# Fitting a minibinder to phosphopantetheine adenylyltransferase

The binder covered a mixed surface on phosphopantetheine adenylyltransferase from Psychromonas ingrahamii. One side was helical, with aromatic and aliphatic side chains set among acids and amides. Beside it lay strands and loops bearing positive charges. All structures and binding effects here were computed, and none is an experimental finding.

Target sequence: MKTVVFPGSFDPVTLGHIDLITRASKLAERVVIAVAVNTSKRTLFNLNERCDLLSEATAHLSGIEVIPFSGLLADFAKEHNAQALIRGIRGTTDADYELQLAQVNKALNSELETILLPANAATGFISSTVVKEVFKHNGDIDPFAPPCVKQALLIKHSENS

Starting binder, 80 residues: GEAEVERILQRFFARLGGDSERARLMRRFFSRAAFDLYRNGGADDVQRAIERFQESLPLTAEEEEALAESLAEIEALHAQ

The predicted pose of the binder on its target:
Amino acid sequence: MKTVVFPGSFDPVTLGHIDLITRASKLAERVVIAVAVNTSKRTLFNLNERCDLLSEATAHLSGIEVIPFSGLLADFAKEHNAQALIRGIRGTTDADYELQLAQVNKALNSELETILLPANAATGFISSTVVKEVFKHNGDIDPFAPPCVKQALLIKHSENS
Amino acid sequence: GEAEVERILQRFFARLGGDSERARLMRRFFSRAAFDLYRNGGADDVQRAIERFQESLPLTAEEEEALAESLAEIEALHAQ
């Protein structure tokens, strides 16, 4: 497969994301990590920070591009000649919602497929919220986040305290 | 009851505006999310699904606020 899109906010990127991106890179020649620009949701890291962390965290992989997007994901995918979206699922409830989203995106772009990857049991529970909560309570985030994210959280904490 | 959930949803949907394809897709998705929340709870799972939806079809800040109000009302009905 030539090009796939892996979308998200990545606030910040986690080892759960890295697992899925790594597996997507084995299925496609080009993985576009689409970073949501839309700011209606308050983020801990700004767009440049989120993109830089993704680039650093995926530097060991080939064929990765980090590109911000705004507007409709289906239009972004068309703009980048993507054949599919990559989405992770953790269980049957996630799968049902992802099937609806796949139908939404197909209605907006009839040439766009959705590939659902089952989350690895070791990393499937890791979300950006989990990383931020563990950090907030002075827990060890090394099992959940790349080293660059830990460093960025330490800097952000010193700026906000 | 479910009639109350429908009334809450109709208030939210009125803020989405007319018959655009965006509005129709939002109505379909959020109807399911609302009834899942009412019937089953699981606010965290529903919230995750909504966040993923917003990656595909973003809400305006005004729409996000309206949705949060509607979901809070539905969650309160579930708890009864």
């Amino acid at each position: 497969m030539k090009t796939v899109v892996f979308p998200g906010s990545f606030d910040p990127v986690t080892l759960g994301h890295i697992d899925l991106i790594t597996r997507a890179s084995k299925l496609a020649e080009r993985v576009v990590i689409a970073v949501a620009v839309n700011t209606s949701k308050r983020t801990l890291f700004n767009l440049n920070e989120r993109c830089d962390l993704l680039s650093e965290a995926t530097a060991h992989l080939s064929g990765i591009e980090v590109i911000p997007f705004s507007g409709l994901l289906a239009d972004f995918a068309k703009e980048h000649n993507a054949q599919a979206l990559i989405r992770g699922i953790r269980g049957t409830t996630d799968a049902d919602y992802e099937l609806q989203l796949a139908q939404v995106n197909k209605a907006l772009n009839s040439e766009l497929e959705t590939i659902l990857l089952p989350a690895n049991a070791a990393t499937g529970f890791i979300s950006s919220t989990v990383v931020k909560e563990v950090f907030k309570h002075n827990g060890d985030i090394d099992p959940f986040a790349p080293p660059c994210v830990k460093q960025a959280l330490l800097i952000k904490h010193s700026e906000n305290s | 009851g479910e009639a109350e959930v429908e009334r809450i949803l109709q208030r939210f949907f009125a803020r989405l505006g007319g018959d655009s394809e965006r509005a129709r897709l939002m109505r379909r998705f959020f109807s399911r999310a609302a009834f899942d929340l009412y019937r089953n709870g699981g606010a965290d799972d529903v919230q995750r699904a909504i966040e993923r939806f917003q990656e595909s079809l973003p809400l305006t800040a005004e729409e996000e606020e309206a949705l949060a109000e509607s979901l809070a009302e539905i969650e309160a009905l579930h708890a009864q």

Every substitution was made in the binder, on the running best, which was the starting design until a variant outperformed it.

## Helices 2 and 3 and the adjoining loop

Trial 1 combined R32N and S56V. Binder Arg32 had packed on target Asp96 and Tyr97, forming a salt bridge with the aspartate, while Ser56 had hydrogen-bonded to target Asn105. The predicted consequence was weakened binding. Asn32 bonded to target Gln100 instead, and Val56 lay against target Leu73 and Leu101. The new contacts probably did not repay the lost polar pairings, though either substitution could have been responsible.

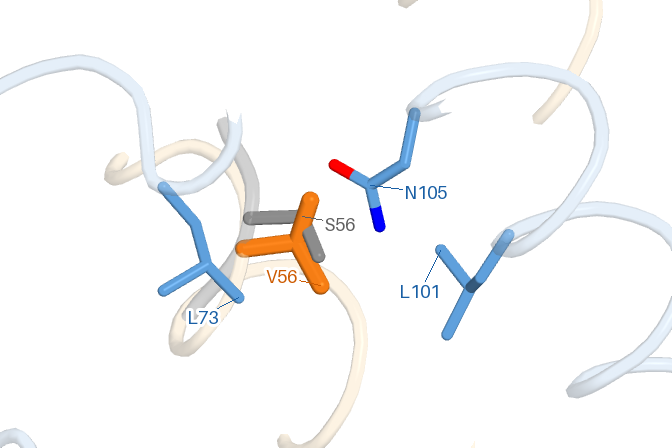
S56V beside target Leu73, Leu101 and Asn105, with the old side chain gray, the new one orange and target residues blue. Dashes in these pictures mark polar contacts in a single prediction; the text goes by what most predictions agree on, which may be fewer bonds.

Trial 2 made A49V, E51W and E55S. Binder Ala49 had rested on target Tyr97, Glu51 had grazed target Lys41, and Glu55 had touched target Gly8 and paired with Arg87. Swapping these in left a much weaker predicted binder, with no reliable placement on the target. Removing two acids near basic residues may have contributed.

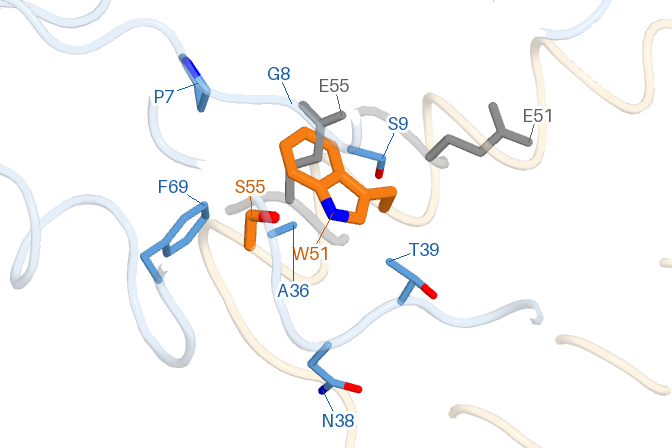
E55S and E51W with target Pro7, Gly8, Ser9, Ala36, Asn38, Thr39 and Phe69.

Trial 3 applied P58S to a loop proline that sat against target Gly71. On the predictions, I'd call it a loser for binding. Ser58 touched target Leu72, and binder Phe29 lost contact with target Leu101. Proline restricts the backbone, so it may have helped hold the loop in position.

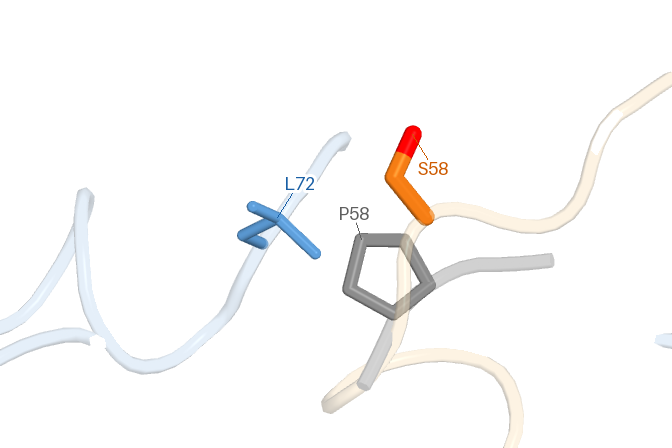
P58S near target Leu72, with the old binder overlaid on the new pose.

Trial 4 made L57W, where the leucine had contacted target Leu72 and Val104. The variant was expected to bind on par with the running best and was not kept. Tryptophan met the same partners. Elsewhere, binder Ala33 replaced Asp36 in hydrogen bonding to target Tyr97, Arg52 paired with target Asp94, and Phe53 left target Leu101. Gains and losses apparently balanced.

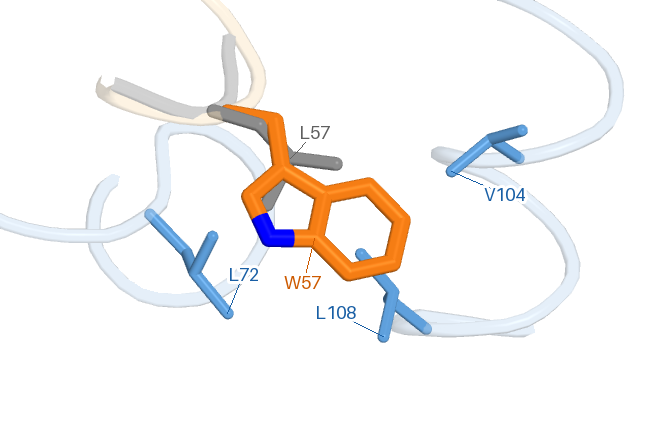
L57W with target Leu72, Val104 and Leu108.

Trial 5 tried A61D at a helix 4 position with no lasting target contact. Modelled binding held steady, and the substitution was not retained. Asp61 formed a salt bridge with target Lys41, while binder Asp45 approached the like-charged target Asp94. An exposed ion pair often gains little, because water already solvates both charges well.

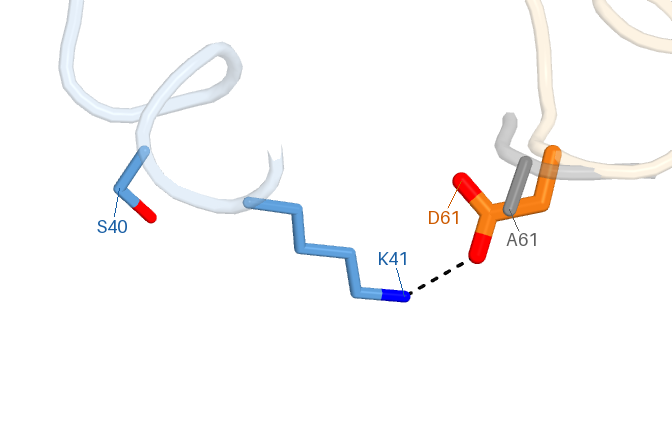
A61D with target Ser40 and Lys41.

Trial 6 combined V46A, E51K and S56D. Binder Val46 and Glu51 had only brushed target Tyr97 and Lys41, respectively, and Ser56 had bonded to target Asn105. The computed consequence was weakened binding, and the pose was uncertain. Placing lysine near lysine, or an acid near the target's leucines, could have been costly.

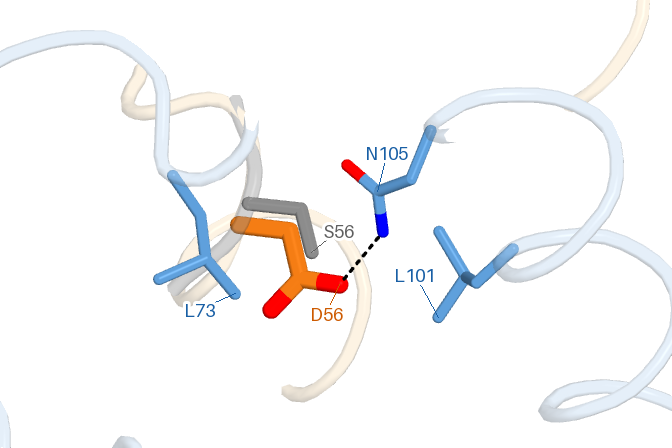
S56D with target Leu73, Leu101 and Asn105.

Trial 7 made L25N, E51D and P58Q. Binder Leu25 had lain on target Val104, Glu51 at the edge of target Lys41, and Pro58 on target Gly71. These swaps gave a weaker predicted binder. Asn25 still met Val104, the shorter Asp51 had no persistent partner, and Gln58 touched target Ser70 and Gly71. Losing proline was again a plausible cause, although it was not isolated here.

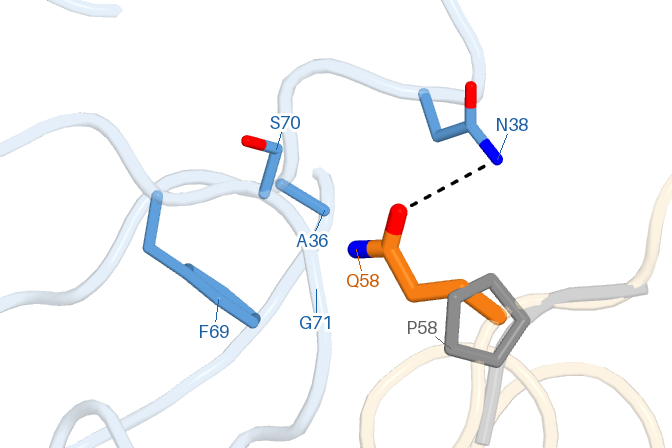
P58Q with target Ala36, Asn38, Phe69, Ser70 and Gly71.

## The middle of helix 3 and its neighbours

Trial 8 paired R52G with L57W. Binder Arg52 had formed a salt bridge with target Glu98 and bonded to the backbone of target Gly88, but had also pressed against the positive target Arg87. Leu57 had touched target Leu72 and Val104. I'd call the pair a predicted winner, and it became the running best. Gly52 only skimmed target Arg87 and Leu101, while Trp57 added target Leu108 to the leucine's partners. Since L57W alone had been neutral, removing the arginine probably mattered, perhaps by relieving repulsion and letting the tryptophan settle.

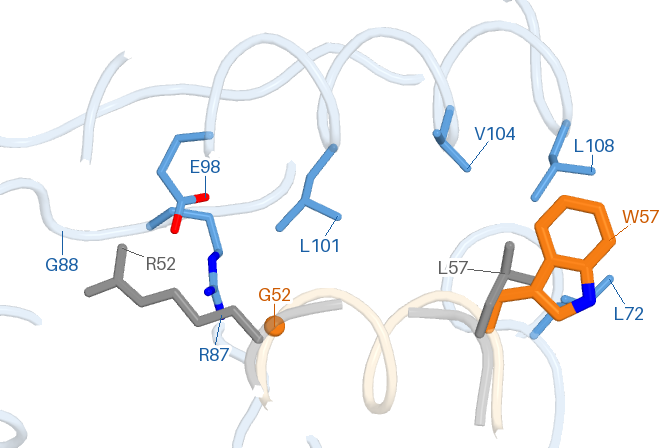
R52G and L57W with target Leu72, Arg87, Gly88, Glu98, Leu101, Val104 and Leu108.

Trial 9 made V46W, R48Q and G52M. Binder Val46 and Gly52 had made only light contacts, whereas Arg48, near target Arg90, had paired with target Asp94 and bonded to the Gly88 backbone. The variant was expected to bind more weakly than the running best. Trp46 found no stable partner, Gln48 scarcely reached Arg90 and Asp94, and Met52 packed on target Asp94, Tyr97 and Glu98. Binder Ala33 and Asp36 lost their hold on Tyr97, suggesting that the added bulk displaced helix 2.

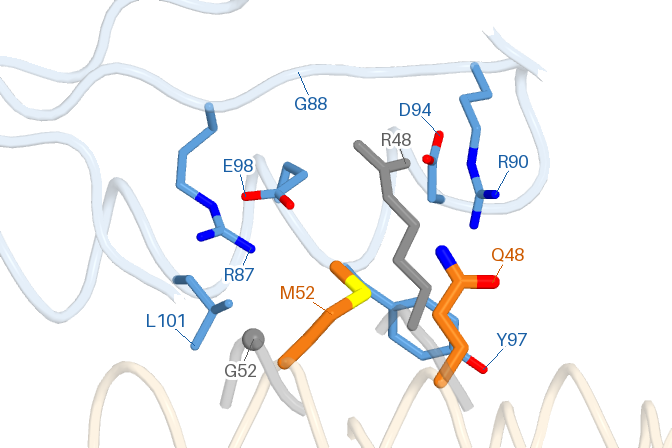
G52M and R48Q with target Arg87, Gly88, Arg90, Asp94, Tyr97, Glu98 and Leu101.

Trial 10 tried E55K, reversing the charge of the glutamate that touched target Gly8 and paired with Arg87. Modelled binding dropped. Lys55 packed on target Gly8, Ser9, Ala36 and Phe69 and made a backbone hydrogen bond with Leu73. However, its salt bridge was gone, as were the links from binder Arg48 to target Asp94 and binder Glu64 to target Ser40. A positive charge probably suited the surroundings of Arg87 poorly, despite the extra packing.

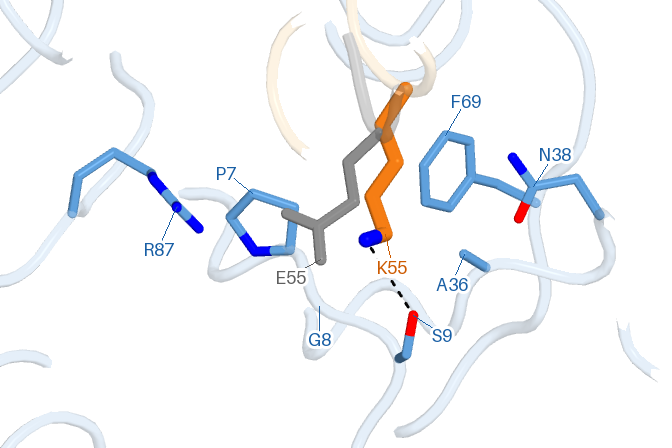
E55K with target Pro7, Gly8, Ser9, Ala36, Asn38, Phe69 and Arg87.

Trial 11 combined G52I and E55P, replacing the glycine that skimmed target Arg87 and Leu101 and the glutamate paired with Arg87. The predicted consequence was greatly weakened binding, without a dependable pose. Isoleucine may have crowded the interface, and proline, which lacks a backbone hydrogen-bond donor, may have distorted helix 3.

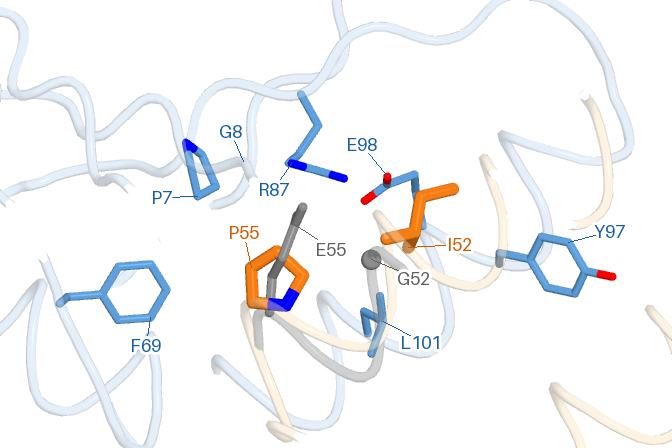
E55P and G52I with target Pro7, Gly8, Phe69, Arg87, Tyr97, Glu98 and Leu101.

## Around target Tyr97 and the interface rim

Trial 12 applied A33V to a helix 2 alanine resting on target Tyr97. Swapping in valine gave a stronger predicted binder, which became the running best. Val33 kept the same partner, and the improvement came even though binder Asp45 lost a salt bridge with target Arg90. The two extra methyl groups probably covered the aromatic ring more fully.

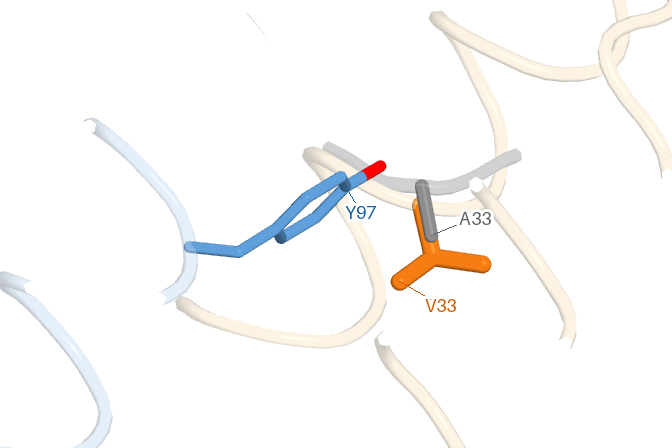
A33V with target Tyr97.

Trial 13 made V33F, D44Y and E55G. Binder Val33 had packed on target Tyr97, while Asp44 and Glu55 had paired with target Arg90 and Arg87, respectively. I'd call this set a heavy predicted loser, and no trustworthy pose emerged. It removed two acids facing arginines and may have overfilled the space beside Tyr97, but these effects could not be separated.

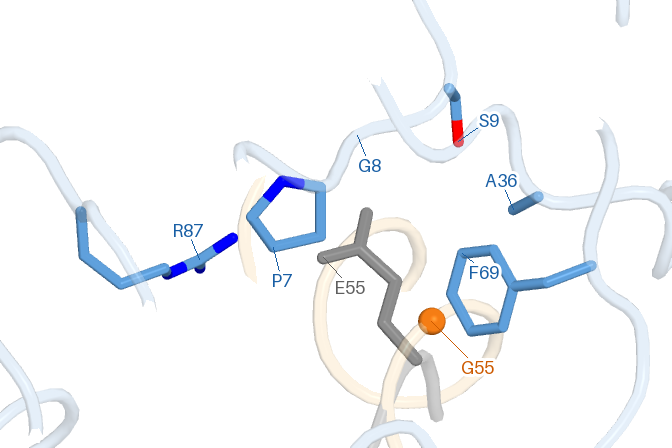
E55G with target Pro7, Gly8, Ser9, Ala36, Phe69 and Arg87.

Trial 14 combined R48Y, F53I and W57L. Binder Arg48 had lain against target Arg90 and paired with Asp94, Phe53 had covered target Leu101, and Trp57 had contacted target Leu72 and Leu108. The variant was expected to bind far more weakly than the running best. Tyr48 packed on target Asp94 and Glu98, hydrogen bonding to Glu98 and the Gly88 backbone. Ile53 hardly reached Leu101, Leu57 held only target Val104, and binder Ser56 lost its bond to target Asn105. Shrinking two aromatic side chains likely left the hydrophobic patch poorly covered.

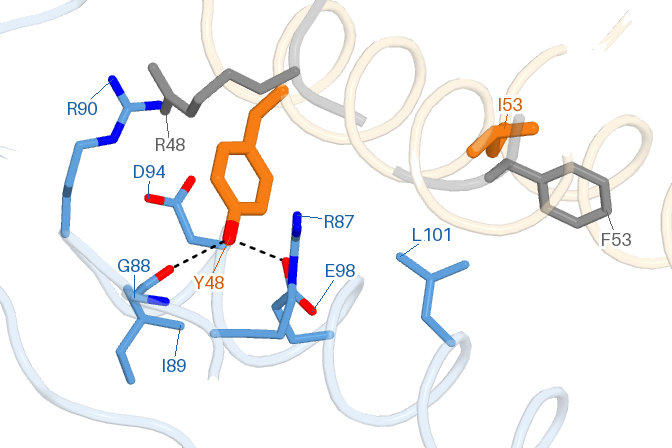
R48Y and F53I with target Arg87, Gly88, Ile89, Arg90, Asp94, Glu98 and Leu101.

Trial 15 tried L25R, R48Y and A49F. Binder Leu25 had touched target Val104, Arg48 had sat by target Arg90 and Asp94, and Ala49 had met target Tyr97. Modelled binding rose, making this the running best. Arg25 spanned target Gln103 and Val104, Tyr48 made only glancing contacts, and Phe49 spread across target Asp94, Tyr97 and Glu98. Binder Arg28, Arg32 and Asp36 gained contacts with target Gln100, Thr93 and Tyr97, respectively, although Glu55 lost its bridge to target Arg87. Broader packing and less repulsion near Arg90 were plausible reasons, but no single substitution could be credited.

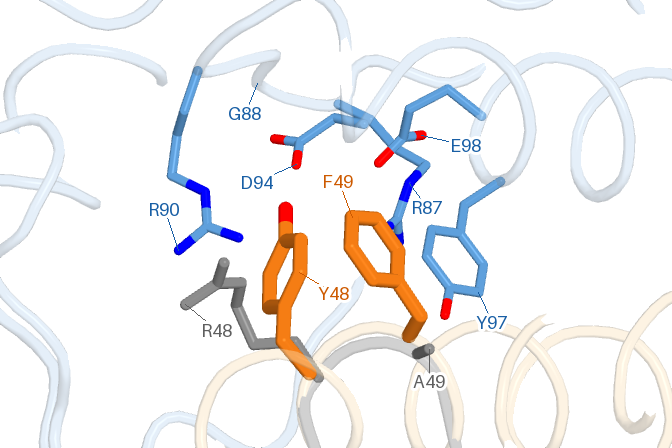
R48Y and A49F with target Arg87, Gly88, Arg90, Asp94, Tyr97 and Glu98.

Trial 16 made E21P and E51Y. Binder Glu21 had just reached target Ala107, and Glu51 by now formed a salt bridge with target Lys41. The computed consequence was sharply weakened binding, with the binder's position unresolved. Proline may have disturbed helix 2, and tyrosine could not preserve the ion pair.

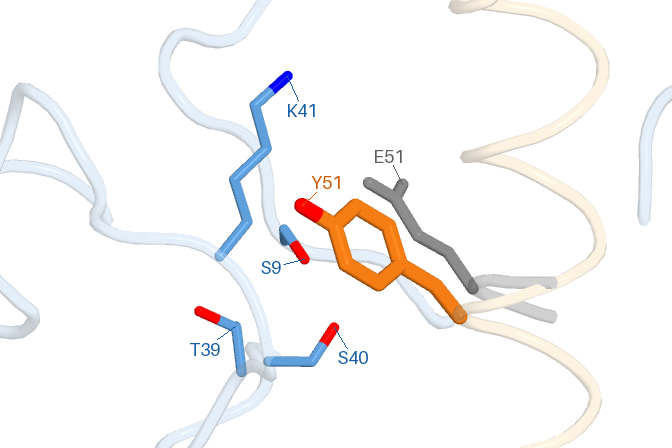
E51Y with target Ser9, Thr39, Ser40 and Lys41.

Trial 17 combined R32P with the reversions R25L and F49A. Binder Arg32 had engaged target Thr93, Asp96 and Tyr97, Arg25 had covered target Gln103 and Val104, and Phe49 had spanned target Asp94, Tyr97 and Glu98. These swaps left a much weaker predicted binder. Pro32 touched only target Gln100, Leu25 moved to target Leu108, and Ala49 retained only Tyr97. Binder Arg28, Phe29 and Asp36 also lost contacts, consistent with proline disrupting helix 2, though the reversions may have shared the cost.

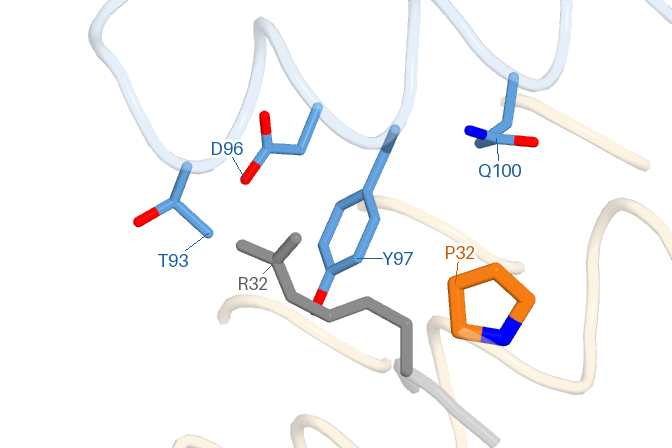
R32P with target Thr93, Asp96, Tyr97 and Gln100.

## What this target wants from a binder

The best design came from trial 15 and carried L25R, A33V, R48Y, A49F, R52G and L57W. It was predicted to bind far better than the starting design, with a confidently modelled interface.

Final binder: GEAEVERILQRFFARLGGDSERARRMRRFFSRVAFDLYRNGGADDVQYFIEGFQESWPLTAEEEEALAESLAEIEALHAQ

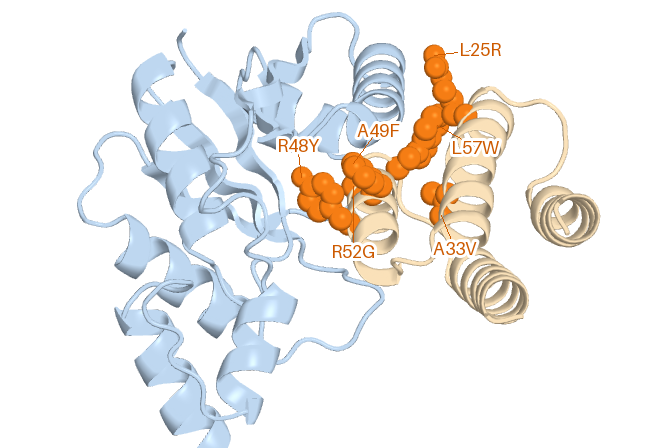
The final complex, with the target pale blue, the binder pale orange and side chains that differ from the start as orange spheres.

The predictions favored hydrophobic cover for the target's helical face. Binder Phe29, Val33 and Phe49 surrounded target Tyr97, Phe53 covered target Leu101, and Trp57 lay across target Leu72, Val104 and Leu108. Valine at position 33 was the only substitution that helped by itself. The best design also had glycine at 52, tyrosine at 48 and the long arginine side chain at 25, each tested only in combination.

Around this core, the predictions favored binder Arg32 against target Asp96, the small polar Ser56 against target Asn105, and proline at loop position 58. They also favored glutamate at 51, facing target Lys41, and at 55, where every variant with a replacement fared worse, even though its bridge to target Arg87 proved dispensable.

The patterns to avoid, on these predictions, were positive charge near target Arg87, bulk at binder position 52, smaller side chains at 53 and 57 together, and proline in the contacting helices. Most of those warnings came from grouped substitutions and so remained inferences.